Recognition of Myroides odoratus YopX by a helical minibinder

A phenylalanine on a loop of the YopX protein from Myroides odoratus offers its ring to two helices of an 80-residue minibinder. All structures and effects on binding described here are inferred by computation, not measured.

Target sequence: MIQANEVRIGNWIEYDNRFFQIDTIAEVFPTLNTGEFGIGVVDWNNIKPIELTEERLLQCGFIIRTQDDDAFAEYHHNGIFFKSTVFDVTEKCSVLVIIGLGKIEVHYLHQLQNLYFALTGKELEINL

Starting binder sequence: DNLEIAKRFAQLFNQFREDAEEDPQQVDEIMDKYEKLMLELLDEFEPKSERDRRIFREMKALLVRAKIMQEKIRDKVRRQ

Predicted complex (target, then binder):
């Protein structure tokens, strides 16, 4: 379940089994970008986060790595490394970033977008 | 009651978008239809709280966005 304080304009979310970017954030009438001229008004309760998977990370420009028969995805920008957990049969994964003495782990596409922006000052390029 | 009015307003916005995308040559006639209905809902909405006043402002903002969409569609039709 996504709430208004968890997202930014441009975050990717799922609605009605389709993927959209958030156009506006509002208390009652959030909107989604539906195309060149269109926006759609939706209910916060019907918006779902997009799970991170191998496919999604490839669409984010991550590169697949293999080590000791394990596969994972990696992305590097400005000295910051984003590394997924090892892919398994569930197809779901998370992304880790090590910052100083800590780790940050995210599980959803909108979280990855926001983490990337917070660390780099730039929007992650995504081709869904 | 106010929440129901607001939900119906949002449904009208989405229906306007769908109809205008399906038949952009008729965007002005389509807007005339939906704006009348949307204005009737704005008149029916009776703000009773600060939250209601915020919702009312959101409803008005959606109407403005519908008119902007109308203009963009009209301009694209004229270029063709």
């Amino acid at each position: 379940m996504i709430q208004a304080n968890e997202v930014r304009i441009g975050n990717w979310i799922e609605y009605d089994n389709r993927f959209f970017q958030i156009d506006t954030i509002a208390e009652v009438f959030p909107t989604l970008n539906t195309g060149e001229f269109g926006i759609g008004v939706v209910d916060w309760n019907n918006i779902k986060p997009i799970e991170l998977t191998e496919e999604r990370l490839l669409q984010c420009g991550f590169i697949i790595r293999t080590q000791d028969d394990d596969a994972f995805a990696e992305y590097h920008h400005n000295g910051i490394f984003f590394k997924s957990t090892v892919f398994d049969v569930t197809e779901k994964c998370s992304v880790l970033v090590i910052i100083g003495l800590g780790k940050i782990e995210v599980h959803y596409l909108h979280q990855l977008q926001n983490l990337y922006f917070a660390l780099t000052g730039k929007e992650l390029e995504i081709n869904l | 009651d106010n929440l129901e009015i607001a939900k119906r307003f949002a449904q009208l916005f989405n229906q306007f978008r769908e109809d205008a995308e399906e038949d952009p040559q008729q965007v002005d006639e389509i807007m005339d239809k939906y704006e009348k209905l949307m204005l009737e809902l704005l008149d029916e909405f009776e703000p009773k709280s600060e939250r209601d006043r915020r919702i009312f402002r959101e409803m008005k903002a959606l109407l403005v966005r519908a008119k902007i969409m109308q203009e963009k569609i009209r301009d694209k039709v004229r270029r063709q």

That residue, target F29, forms a nonpolar surface with I39 and V41, covered by binder helices 1 and 3. Helix 3 also reaches target F37 and the acidic D23, E27 and E36. Each variant mutates the binder and is compared with the template, the best design up to that point.

The first variant, L12→A with E21→Q in helix 1, is computed to be unfavorable. In the template, L12 makes no lasting target contact and E21 only grazes target T34 and G38. The variant cannot be placed reliably on the target, and the contacts do not reveal why.

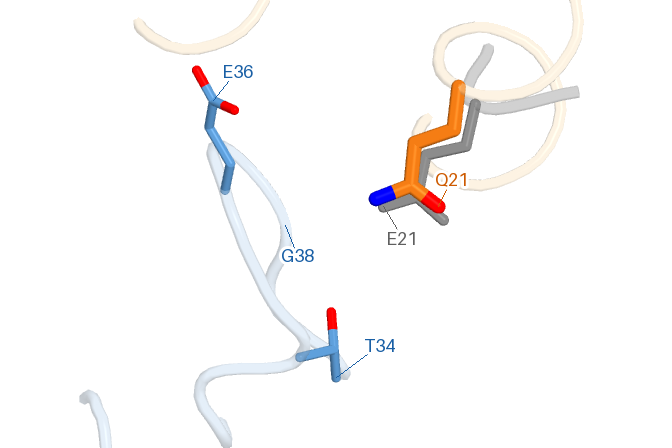
E21→Q, with the old side chain gray, the new one orange, and target T34, E36 and G38 blue. Here and below, any dashes link polar atoms that lie close in one sampled model; a bond that most other predictions lack is treated as absent in the text.

L42→I, in helix 2, leaves predicted binding about the same. Neither isomer engages the target, and the template keeps leucine.

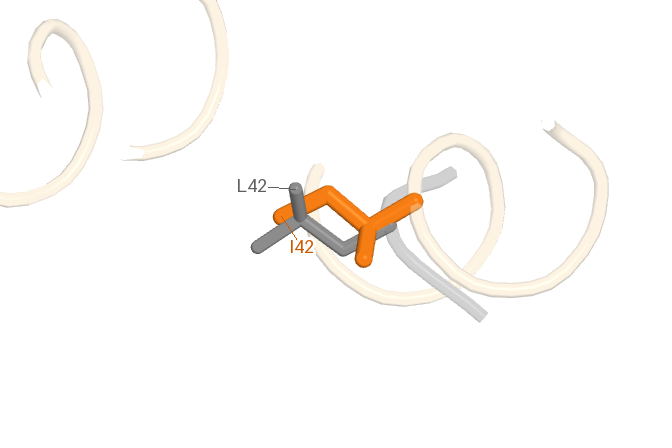
L42→I, with no target residue close enough to draw.

With A10→L, E58→Q and K76→R, the design is expected to be a much weaker binder. Binder A10 normally sits against target F29 and V41, E58 hydrogen-bonds to the target backbone from E27 to F29, and K76 pairs with target E36. No reliable complex emerges. Leucine may crowd the space that alanine fills, but the mutations cannot be judged separately.

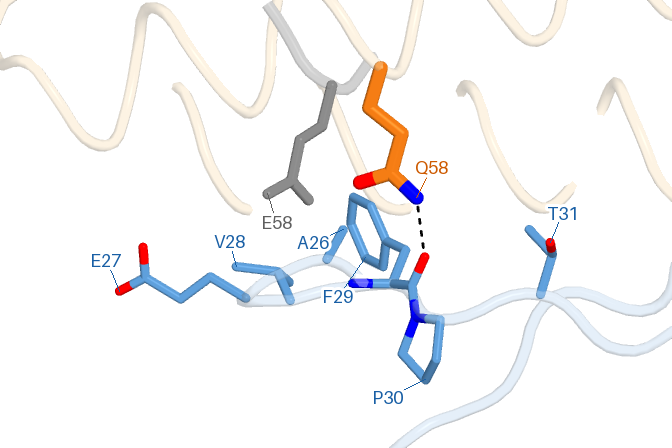
E58→Q beside target residues A26 to T31.

The pair A6→G and E58→R is computed to be favorable. In helix 3, arginine replaces a carboxylate that lies close to the like charge of target E27. It keeps the packing against target A26 and F29 and the hydrogen bond to the F29 backbone, while glycine in helix 1 merely brushes F29. Better charge matching plausibly outweighs the lost bonds to the E27 and V28 backbone, though neither mutation is tested alone. Both enter the template.

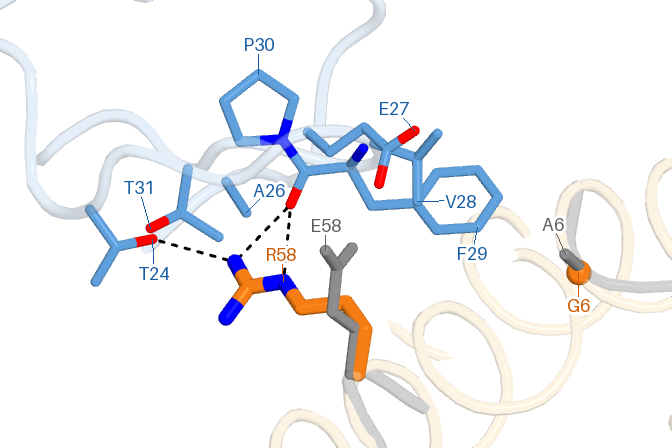
E58→R and A6→G with target T24 and A26 to T31.

By the model, R51→K with R58→Q makes the design far less likely to bind. Both arginines address the same target loop, R51 through a salt bridge to E27 and R58 through A26 and F29. The variant has no dependable placement, perhaps because two holds on that loop change at once.

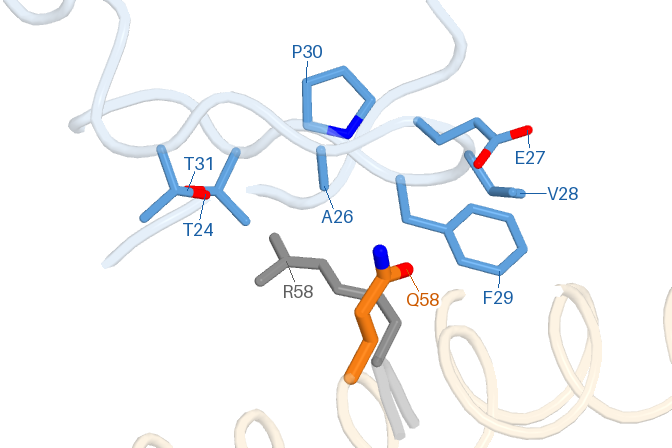
R58→Q facing target T24 and A26 to T31.

Combining K7→H, E21→Q and Q26→N gives what is expected to be a stronger binder. Histidine rests on target F29 as lysine did, and binder loop residue 26 stays out of the interface. Q21 lightly touches target G35 and E36 as well as T34 and G38. Binder R17 gains contact with target T34, while I73 leaves target F37. A neutral amide may suit the neighborhood of E36, but E21→Q also occurs in the unfavorable first variant, so the credit belongs to the set. All three are carried forward.

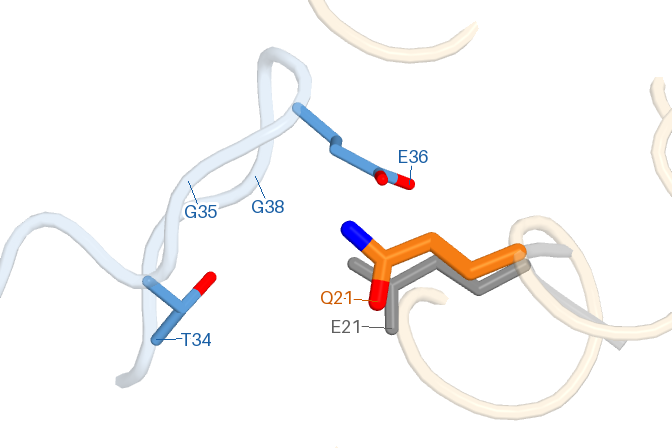
E21→Q near target T34, G35, E36 and G38.

R65→F with K72→M, both in helix 3, is computed to be strongly unfavorable. R65 forms a salt bridge with target D23 and leans on I39, whereas phenylalanine finds no steady partner. Methionine preserves the contact of lysine with target F37. Either mutation could be responsible, since each trades a positive charge for a large nonpolar group near acidic target residues.

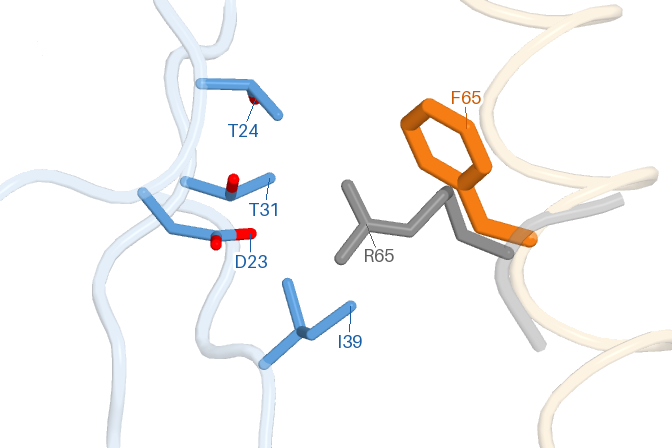
R65→F with target D23, T24, T31 and I39.

D52→E is computed to be neutral. Neither acid contacts the target from this helix 3 position, and small packing shifts around target V28 and F29 bring no net gain. D52 stays.

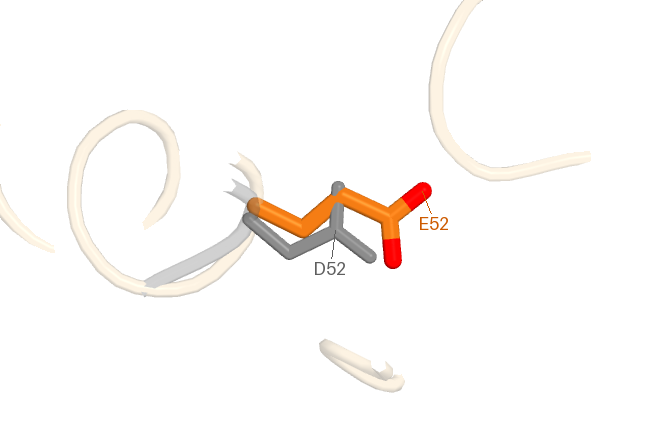
D52→E, with no target residue within drawing range.

A variant carrying N14→P and L62→A is much less likely to bind, by the model. In the template both residues touch target V41, and N14 hydrogen-bonds to its backbone. Proline lacks that side-chain amide and may distort helix 1, while alanine offers less nonpolar surface. Either could explain why no convincing complex is found.

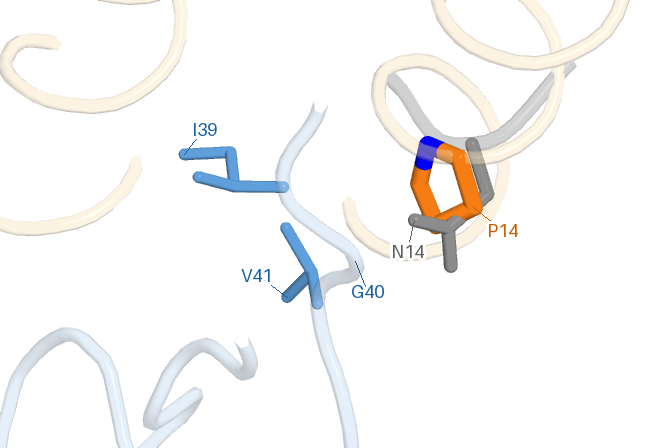
N14→P, laid onto the earlier design's pose, with target I39, G40 and V41.

The single mutation K76→L is expected to give a much weaker binder. Both side chains lie against target F37 from the end of helix 3. Binder I73 regains that ring and R17 loses target T34, which hardly explains so large an effect. The positive charge may matter near target E36, although their salt bridge is absent from this template.

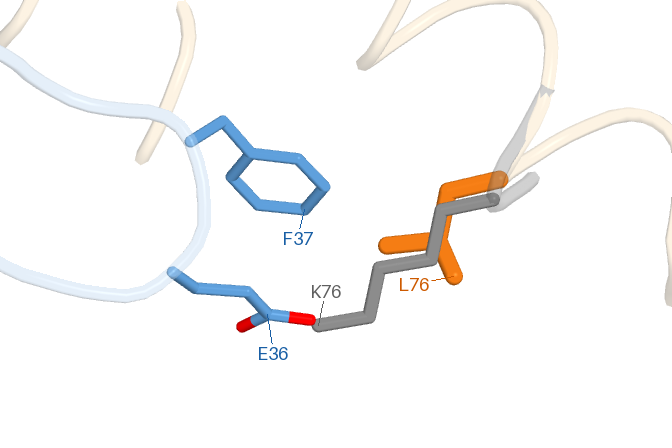
K76→L beside target E36 and F37.

R65→P is computed to be favorable. Proline gives up the contacts with target D23 and I39, so that salt bridge is dispensable. The gains appear elsewhere: binder H7 hydrogen-bonds to target D43, Q21 bonds to the backbone of target E36, and I55 meets target V28. Proline usually strains a helix, but here it may adjust helix 3 so that the whole binder seats better. It joins the template.

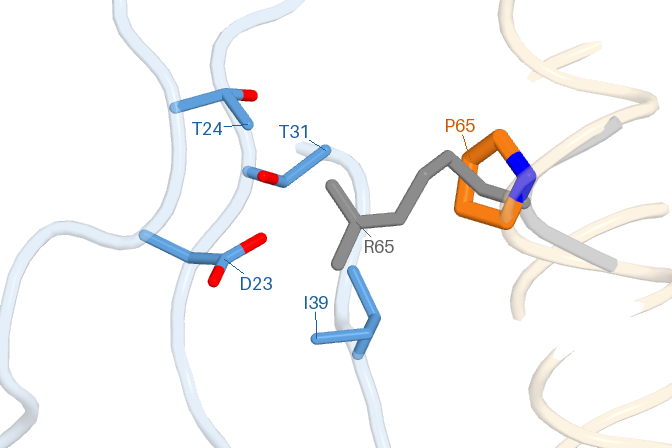
R65→P with target D23, T24, T31 and I39.

Together, Q21→N and R58→Q make binding far less likely in the model. Q21 now hydrogen-bonds to the backbone of target G35 and E36, and R58 to target T24 and the backbone of V28 and F29. Both replacements are shorter and may fail to reach, and the variant has no trustworthy placement.

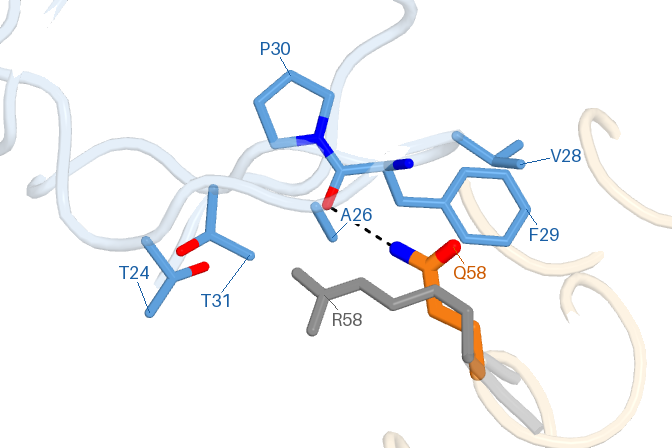
R58→Q among target T24, A26, V28 and F29.

Predicted binding is essentially unchanged by R51→K, D75→A and R78→A in helix 3. Lysine loses the salt bridge to target E27, and the other positions have no steady target contact before or after. The bridge therefore seems to contribute little. The template is retained.

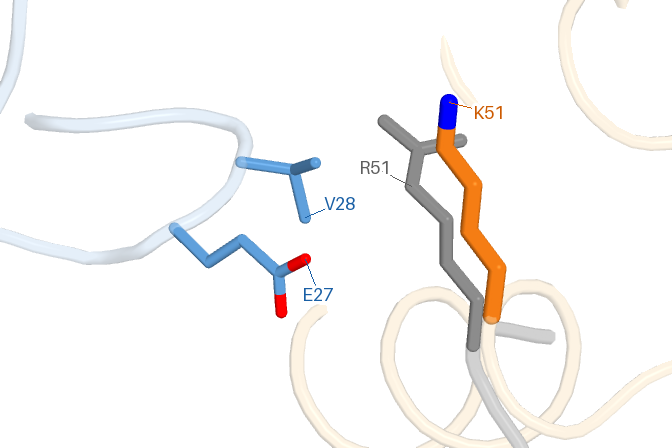
R51→K near target E27 and V28.

F45→M with R58→Q is computed to be unfavorable. Binder loop position 45 remains outside the interface. Glutamine still holds target F29 by packing and a backbone hydrogen bond, but lacks the contacts of arginine with T24, A26 and V28, a plausible source of the loss.

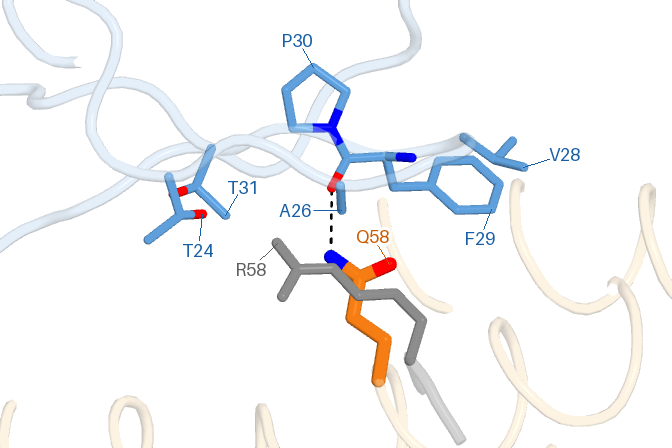
R58→Q opposite target T24, A26, V28 and F29.

The variant with F13→Y, R54→K and L62→I is expected to be a far weaker binder. Tyrosine still covers target I39 and V41 and adds a hydrogen bond to the I39 backbone, lysine still pairs with target E27, and isoleucine still meets V41. Binder Q21 loses its bond to target G35, but the contacts leave the size of the decline unexplained. The nonpolar surface may be sensitive to an added hydroxyl or to altered branching.

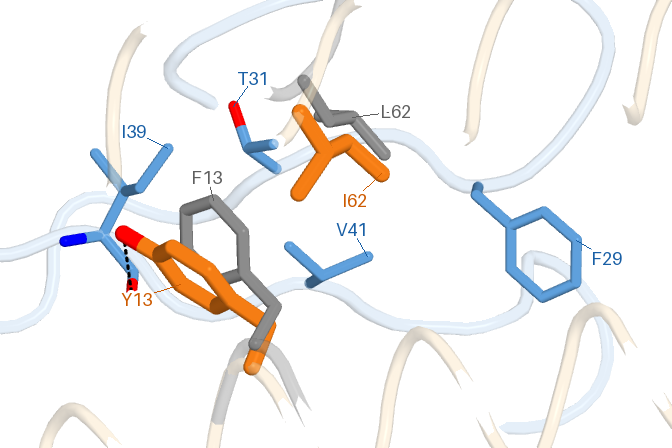
F13→Y and L62→I with target F29, T31, I39 and V41.

On its own, R58→Q is computed to be strongly unfavorable. Glutamine again keeps only target F29, and binder Q21 again loses target G35. New packing by binder L3 and R51 does not compensate. The isolated mutation suggests that the length and charged guanidinium group of arginine are what let it span the target from T24 to F29.

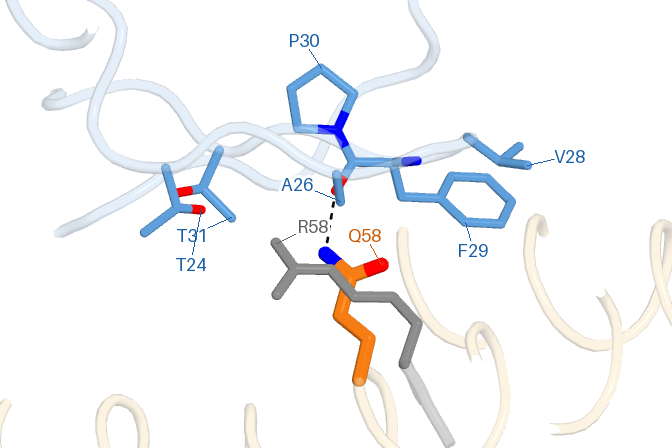
R58→Q alongside target T24, A26, V28 and F29.

With I55→L, the design is about as likely to bind as the template, by the model. This helix 3 side chain moves from target V28 to F29, exchanging one nonpolar contact for another. Isoleucine stays.

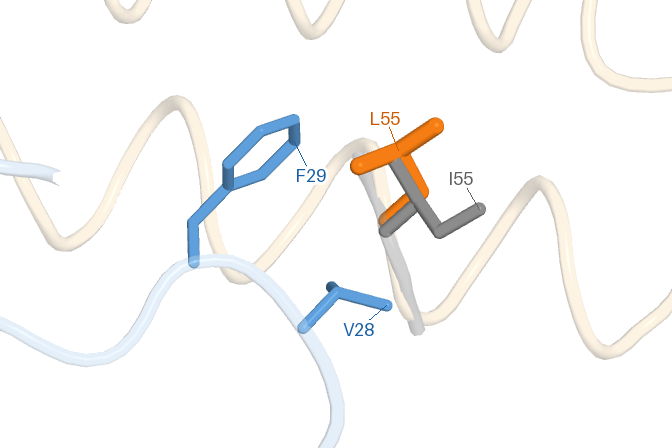
I55→L beside target V28 and F29.

The best design overall carries A6→G, K7→H, E21→Q, Q26→N, E58→R and R65→P. It is expected to be a far stronger binder than the starting design, and its interface is predicted with confidence.

Final binder sequence: DNLEIGHRFAQLFNQFREDAQEDPQNVDEIMDKYEKLMLELLDEFEPKSERDRRIFRRMKALLVPAKIMQEKIRDKVRRQ

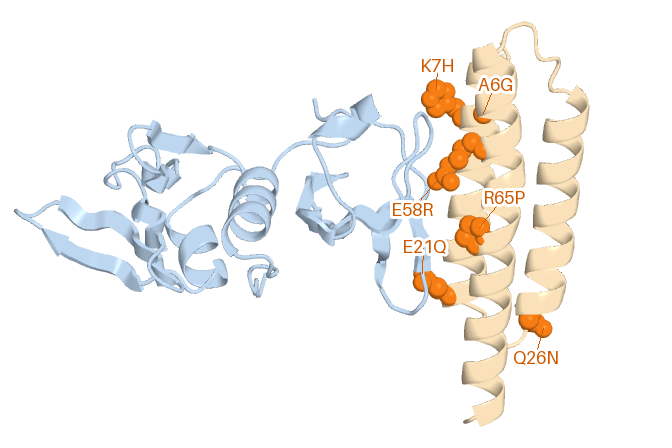
The final complex, with the target pale blue, the binder pale orange, and side chains that differ from the start as orange spheres.

The predictions favor a binder that covers target F29, I39 and V41 with nonpolar side chains, here A10, F13 and L62, and surrounds them with hydrogen bonds to the target backbone from N14, R17, Q21 and R58. Arginine at 58 has the most direct support. At the edges, binder H7 meets target D43, R54 pairs with target E27, and K72 and K76 lie on target F37, with lysine much preferred to leucine at 76. Proline is favored over arginine at 65 despite having no steady target contact.

The predictions argue against glutamine at 58 and, on evidence from combined mutations only, against more bulk at 10, proline at 14, or reshaping 13 and 62. Salt bridges from 51 and 65 appear expendable, so a good fit to this target's backbone and nonpolar surface seems to count for more than pairing every acid.